The target was a GCN5-related N-acetyltransferase from Candidatus Gottesmanbacteria.

Target sequence: MEIRKAELSDIPELTTLGEKLIRYHEKLDRDYYQIKQEFHRYYETFLKEQLVNQHVYFLIAEENNRIIGFNISYLKPLFSWFVISTVGHISFIYVDDNFRGKKVGKKLIEQTVSWFREKGVKYIETFVDENNFPGKNAWKSYGFKEFKKYLRFDF

Starting binder sequence: NLDEYSEDGIQLRQLRENGRLARRRARNADPATRAVARRFEADPRAALAEGGLTEEELQTLYDLLNQ

Backbone model:
């Protein structure tokens, strides 16, 4: 297994894996995560944006010329009046089901945390769905803890 | 409670910062490379969308920003 920065040539494979990640979340909340027919076009543009953004850290884990995991993270500004005005934010993490228990996610997160440390941030944040118990357990195993709640009103 | 900017809006601002960086890094480059940087800075999302920069132009932009 090799971890490296994502490249433009990775986009077709990453788009397929991004869809798998979102389809997993549809099982958690079908209507909220419903995607458009044009999803691949929007997602490919999103990936290009990540690859040309200096504030983004975009890693892949590769095995036998296949992507088995990826992580997209970025430096997120907070309100300018706070002393801490920038934090790390982990937007996406994906691990191939066949590689669960092989520490792919842990190795991706360790490298991402190292990058954020180099950037001098004090906190690294992420979101995990309330009913995504495997995700919650994984984040806890990486050393993350809940620090605030995200609430939604449904009409 | 305090809300942060939407992730989409934050990243658009970051792309505009990267447009200015691409222009600066391309300042002494060939005319084609400078043109790619200008197109990206002018409208980053249009440049990256379908029908924007060609694959070769995108690789040029990527190389400018991933030195």
């Amino acid at each position: 297994m090799e971890i490296r920065k994502a490249e433009l040539s990775d986009i077709p494979e990453l788009t397929t894996l991004g869809e798998k990640l979102i389809r997993y979340h549809e099982k958690l909340d079908r209507d909220y995560y419903q995607i458009k027919q044009e999803f691949h076009r929007y997602y490919e543009t999103f990936l290009k944006e990540q690859l040309v953004n200096q504030h983004v850290y975009f890693l892949i884990a590769e095995e036998n010329n296949r992507i088995i995991g990826f992580n997209i993270s970025y430096l997120k500004p907070l309100f300018s009046w706070f002393v801490i005005s920038t934090v790390g934010h982990i937007s996406f993490i994906y691990v191939d089901d066949n590689f669960r228990g092989k520490k792919v996610g842990k190795k991706l997160i360790e490298q991402t945390v190292s990058w954020f440390r180099e950037k001098g941030v004090k906190y690294i944040e992420t979101f995990v769905d309330e009913n995504n118990f495997p995700g919650k357990n994984a984040w806890k195993s990486y050393g993350f803890k809940e620090f605030k709640k995200y609430l939604r009103f449904d009409f | 409670n305090l809300d942060e900017y939407s992730e989409d809006g934050i990243q658009l601002r970051q792309l505009r910062e990267n447009g200015r960086l691409a222009r600066r890094r391309a300042r002494n480059a060939d005319p084609a490379t400078r043109a790619v940087a200008r197109r990206f800075e002018a409208d980053p999302r249009a440049a990256l969308a379908e029908g924007g920069l060609t694959e070769e132009e995108l690789q040029t932009l990527y190389d400018l920003l991933n030195q």

All structures and binding outcomes described here came from computational prediction, not from measurement.

## Asn66 to His

Asn66, in the binder's C-terminal tail, hydrogen-bonded to the backbone of target Leu51. Its mutation to His was predicted to be tolerated. Histidine made the same bond, which probably made the two interchangeable, and the starting sequence remained the working design.

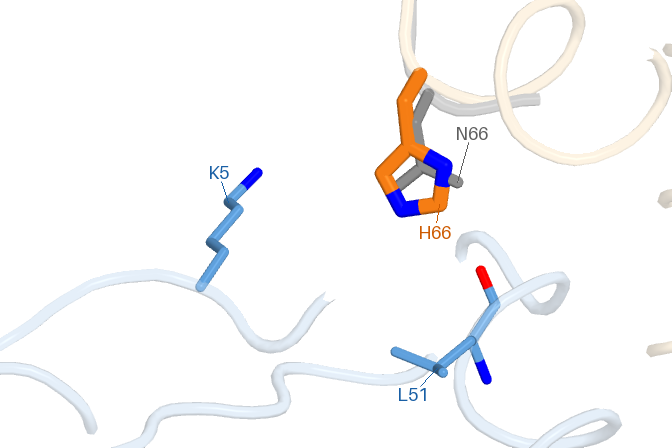
Asn66 to His beside target Lys5 and Leu51, with the old side chain gray, the new one orange and target residues blue. In every panel, a dashed line is a polar contact in that particular model; a bond that most other predictions lack is treated as absent in the text.

## Leu65 to Ile

Leu65, in binder helix 4, lay against target Val52 and hydrogen-bonded through its backbone to target Gln54. The Ile variant was expected to be a stronger binder and became the working design. Both interactions persisted, while binder Asn18 stopped packing on Gln54. The contacts did not explain the gain, though the β-branched shape may have fitted Val52 better.

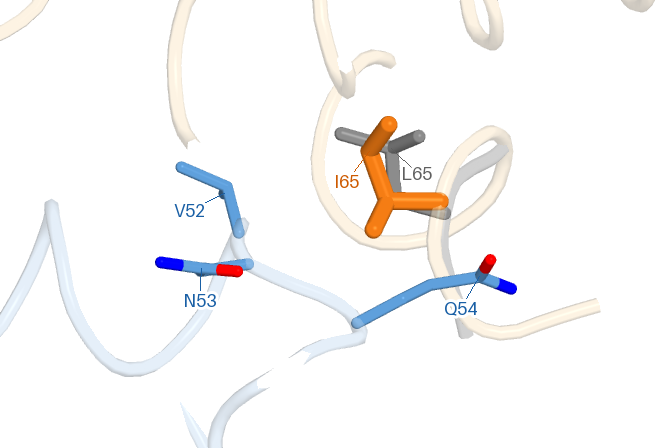
Leu65 to Ile with target Val52, Asn53 and Gln54.

## Gln14 to Arg

From binder helix 1, Gln14 rested on target His55 and hydrogen-bonded to target Asn53 and the Leu75 backbone. Arg was predicted to be damaging and was not kept. Only the Asn53 bond disappeared, suggesting that an amide, which both donates and accepts hydrogen bonds, suited this site better than a long, charged donor.

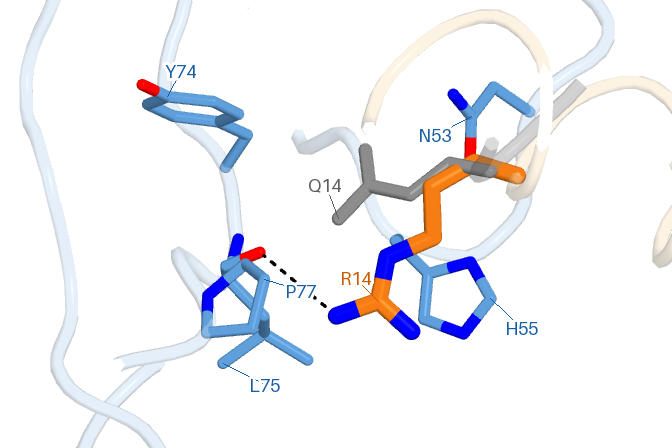
Gln14 to Arg among target Asn53, His55 and Leu75.

## Ile10 to Leu

Ile10, also in helix 1, touched target Tyr74 and Pro77. With Leu there, the design was expected to be a weaker binder, so Ile stayed. Leucine kept those partners and reached target Lys76, but binder Tyr5 lost target Phe79. The different branching may have displaced the binder's N-terminal segment.

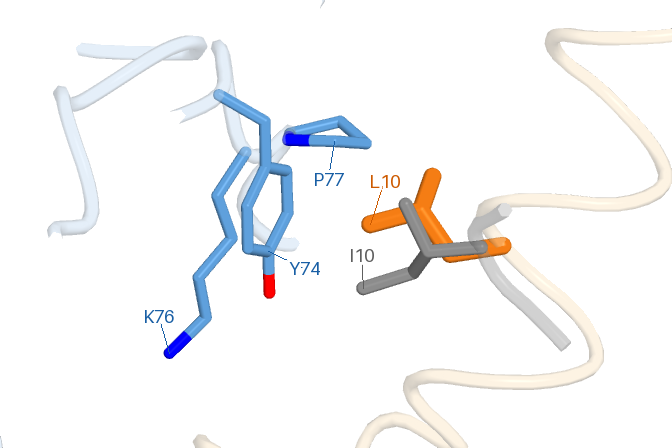
Ile10 to Leu near target Tyr74, Lys76 and Pro77.

## Asn18 to Asp

Asn18 of helix 1 packed against target Asn53 and hydrogen-bonded to both that residue and the Gln54 backbone. Mutation to Asp was predicted to be damaging and was discarded. Aspartate touched both residues but kept only the backbone bond, and binder Tyr62 lost target Glu7. Holding a negative charge against this loop probably cost more than new packing by binder Leu15 and Arg45 returned.

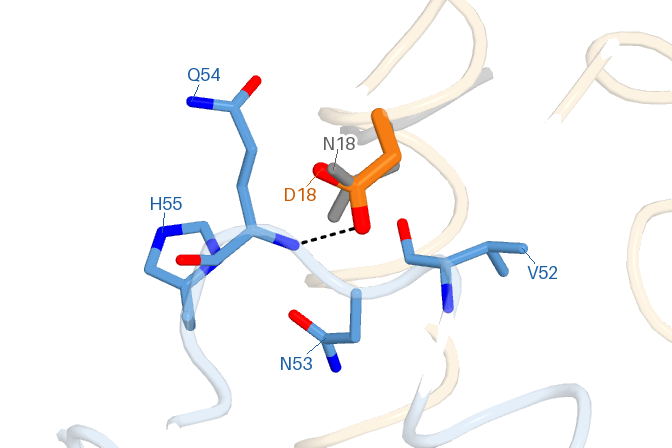
Asn18 to Asp beside target residues Val52 through His55.

## Leu48 to Ile

In binder helix 3, Leu48 contacted target Lys48, Glu49 and Val52. Ile was predicted to make little difference, and the working design was unchanged. Isoleucine no longer reached Val52, while binder Ile65 gained packing on target Asn53 and Gln54, perhaps in compensation.

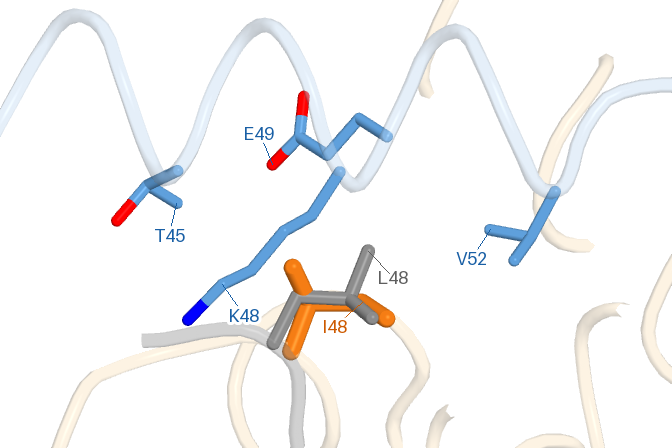
Leu48 to Ile facing target Lys48, Glu49 and Val52.

## Asn18 to Ser

Binder Asn18, still bonded to target Asn53 and the Gln54 backbone, was next replaced by Ser. This mutation was predicted to be advantageous and was carried forward. Serine packed on Gln54 and retained the backbone bond. Binder Leu15 gained target Val52 and Asn53, and binder Glu4 replaced Tyr5 against target Phe79. Since Ser and Asp both gave up the Asn53 bond, the benefit probably came from a small, neutral side chain letting helix 1 settle against the loop.

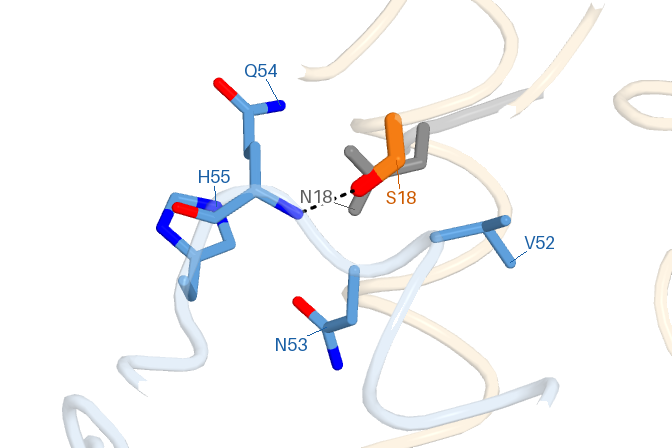
Asn18 to Ser with target Val52, Asn53, Gln54 and His55.

## Phe40 to Glu

Phe40, in binder helix 2, packed against target Val52. The Glu variant was expected to be a much weaker binder and was dropped. No reliable bound arrangement emerged, so its contacts could not be read. Replacing an aromatic ring with a carboxylate probably disrupted the nonpolar surroundings of Val52, and possibly the binder's own core.

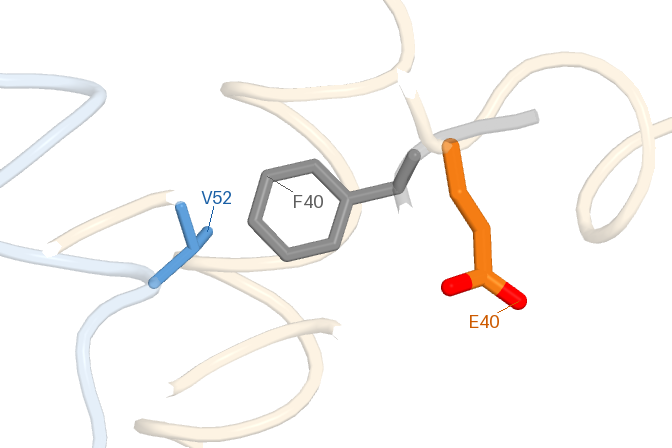
Phe40 to Glu near target Val52, with the variant overlaid on the earlier design's pose.

## Asp3 to Glu

Asp3, in the binder's N-terminal loop, only grazed target Phe79. Lengthening it to Glu was predicted to be tolerated, without benefit, and Asp remained. Glutamate formed a salt bridge with target Lys148 but also approached target Glu125, so attraction and repulsion may have cancelled.

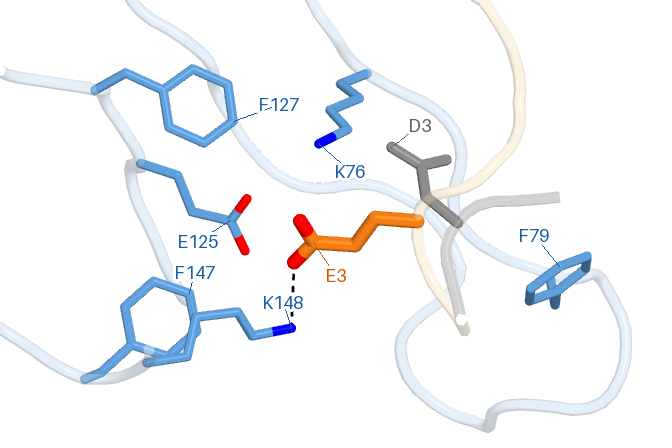
Asp3 to Glu near target Phe79, Glu125 and Lys148.

## Ile65 to Leu

Binder Ile65 now touched target Val52 and Gln54. Restoring Leu was predicted to be damaging, and Ile was retained. Leucine touched only Val52. Binder Ser18 gained a bond to the Val52 backbone, but the backbone of binder Glu17 lost its bond to Gln54, and binder Glu4 left target Phe79. Isoleucine appeared to seat the binder better around Gln54.

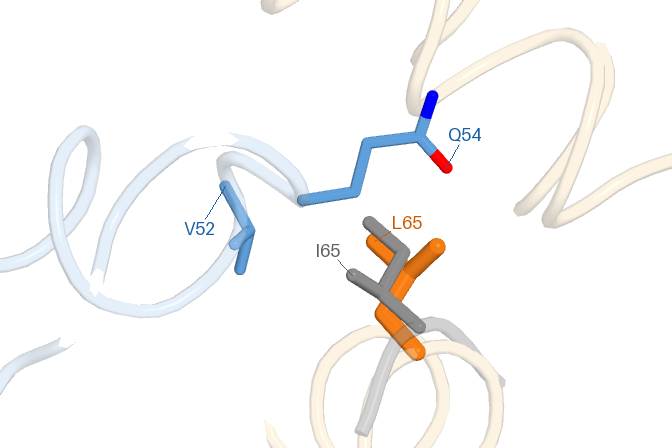
Ile65 to Leu beside target Val52 and Gln54.

## Glu7 to Gln and Leu15 to Ile

In helix 1, Glu7, which touched target Tyr74, became Gln, and Leu15, which touched target Glu49, Val52 and Asn53, became Ile. The double variant was expected to be a weaker binder and was set aside. Gln7 kept Tyr74 and added a hydrogen bond to target Ser91, whereas Ile15 lost Val52. Poorer coverage of the valine was a plausible cause, although neither mutation was tested alone.

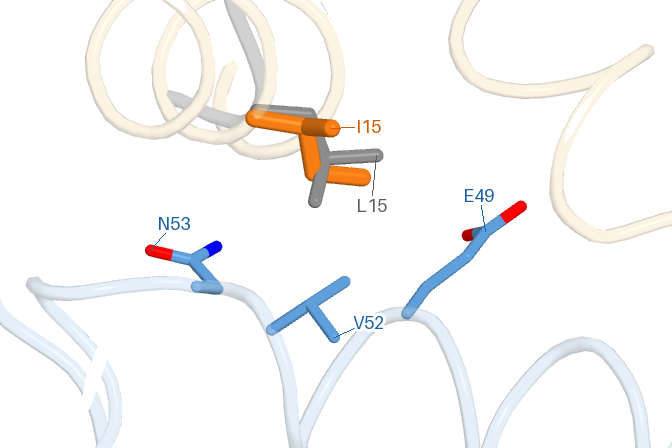
Leu15 to Ile facing target Glu49, Val52 and Asn53.

## Leu2 to Asp and Gln11 to Met

Leu2, in the binder's N-terminal loop, packed on target Phe79 and Phe82 and was changed to Asp. Gln11, in helix 1, hydrogen-bonded to target Gln50 and was changed to Met. Together they were predicted to be advantageous, and both entered the working design.

Asp2 had no persistent partner, while Met11 lay against target Phe46. Binder Tyr5 now packed on target Leu78 and Phe79 and bonded to the Ser80 backbone, as binder Glu4 and Glu7 lost their packing. The gain could have come from flexible, nonpolar methionine meeting an aromatic ring, from the rearranged N-terminus, or from both.

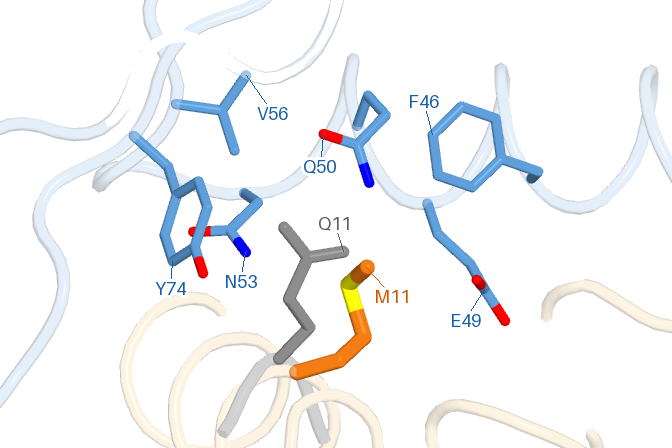
Gln11 to Met with target Phe46, Gln50 and their neighbors.

## Ile65 to Leu in the new background

Binder Ile65, still against target Val52 and Gln54, was again mutated to Leu. The result was expected to be a weaker binder, and Ile stayed. This time leucine touched both residues and made a backbone bond to Gln54, yet binder Glu17 again lost its own backbone bond to Gln54. The consistent preference for Ile suggested a subtle effect of shape.

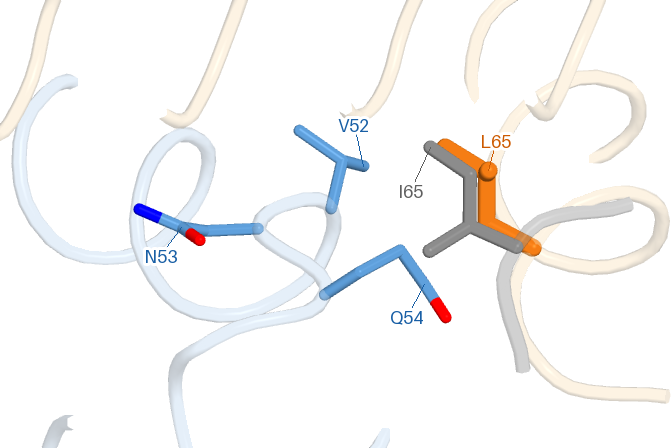
Ile65 to Leu with target Val52, Asn53 and Gln54.

## Leu21 to Ile and Tyr62 to His

Leu21 of helix 1, resting on target Gln54, became Ile. Tyr62 of helix 4, which bonded to the target's Ala6 backbone and packed on its Glu7, Leu8 and Leu51, became His. The pair was predicted to be severely damaging and was not adopted.

Ile21 still touched Gln54, but His62 kept only the leucines. Bonds from binder Glu17 to Gln54 and from binder Asn66 to target Lys5 also vanished. Histidine probably lacked the reach of the tyrosine hydroxyl, though a contribution from Ile21 could not be excluded.

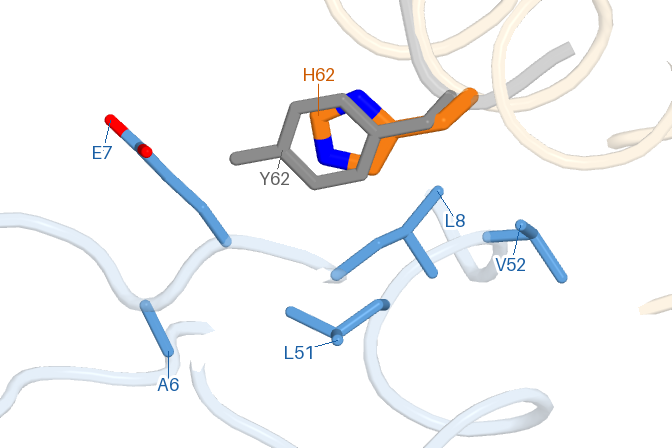
Tyr62 to His among target Ala6, Glu7, Leu8 and Leu51.

## Ile10 to Tyr

By now binder Ile10 touched only target Pro77. The Tyr variant was expected to be a weaker binder and was passed over. Tyrosine kept Pro77 and added packing and a hydrogen bond with target Tyr74, but binder Arg45 lost its salt bridge to target Glu49. As with Leu, local gains came with a loss elsewhere, hinting that compact Ile positioned the binder better.

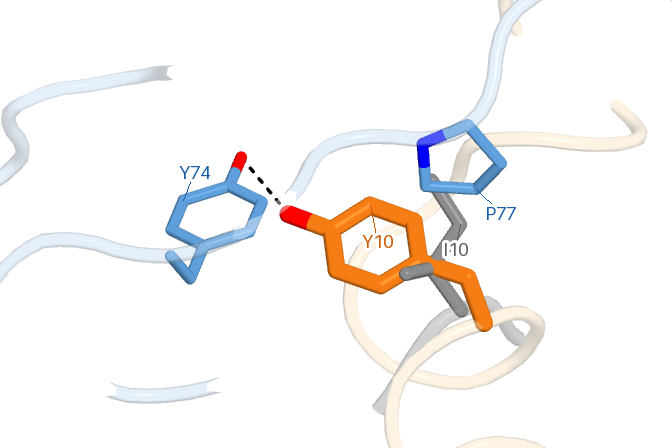
Ile10 to Tyr beside target Tyr74 and Pro77.

## Leu61 to Trp

Leu61 packed on target Val52 from helix 4. Trp was predicted to be highly damaging, so Leu remained. Tryptophan still touched Val52, and binder Leu15 lost target Asn53. That small change hardly explained so large an effect, but the bulky indole may have crowded the side chains surrounding the valine.

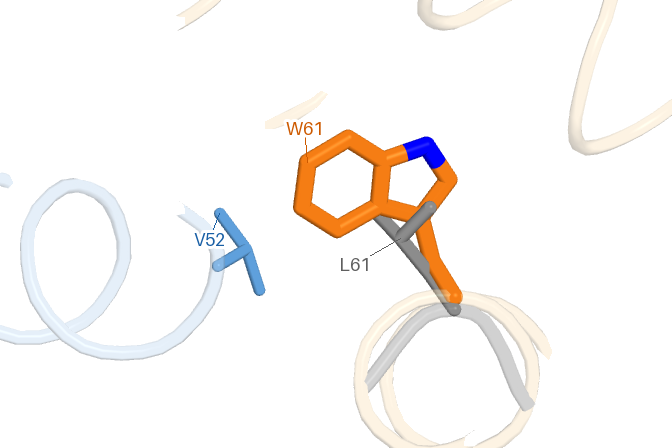
Leu61 to Trp against target Val52.

## Arg45 to Leu

Arg45, in helix 3, formed a salt bridge with target Glu49. Its mutation to Leu was predicted to be tolerated, and the working design kept Arg. Leucine scarcely reached Glu49, implying that the ion pair contributed little, as is common where water competes for the charges.

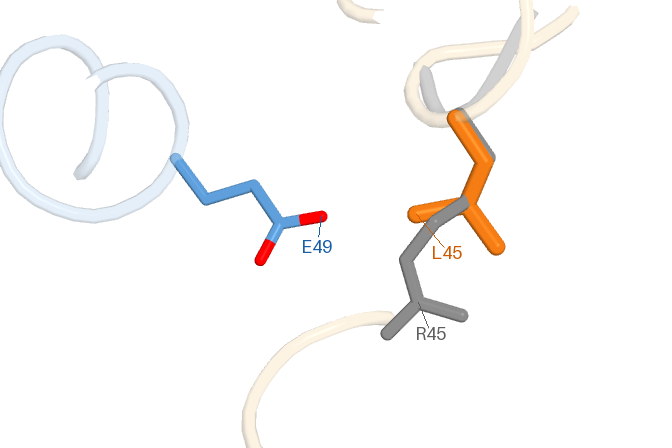
Arg45 to Leu near target Glu49.

## What the predictions favored

The best design carried Leu2 to Asp, Gln11 to Met, Asn18 to Ser and Leu65 to Ile. Its interface was modelled with confidence, and it was expected to be a much stronger binder than the starting design.

Final binder sequence: NDDEYSEDGIMLRQLRESGRLARRRARNADPATRAVARRFEADPRAALAEGGLTEEELQTLYDLINQ

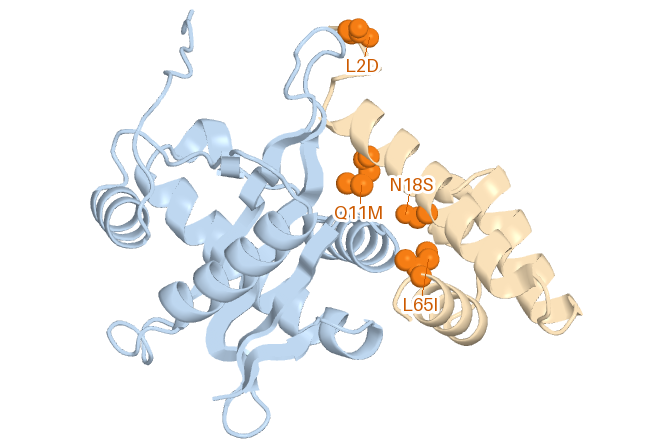
The final complex, with the target pale blue, the binder pale orange and side chains that differ from the start as orange spheres.

The predictions favored a close-fitting hydrophobic enclosure for target Val52, built from binder Leu15, Phe40, Leu48, Leu61 and Ile65. Position 48 also accepted Ile, but position 65 consistently preferred Ile to Leu. Charge at position 40 and bulk at position 61 were the clearest things to avoid.

Along target Asn53 to His55, they favored an amide at binder position 14 and a small, neutral hydroxyl at 18, supported by hydrogen bonds from Glu17. Charged replacements at 14 and 18 fared poorly.

On the flanks, binder Ile10 suited target Pro77 better than Leu or Tyr did. Binder Tyr62 against target Ala6 to Leu8, and binder Met11 against target Phe46 alongside Asp2, also appeared worth keeping, though that evidence came from paired mutations. Binder positions 3, 45 and 66 accepted the substitutions tried, and neither adding nor removing a peripheral salt bridge appreciably changed predicted binding.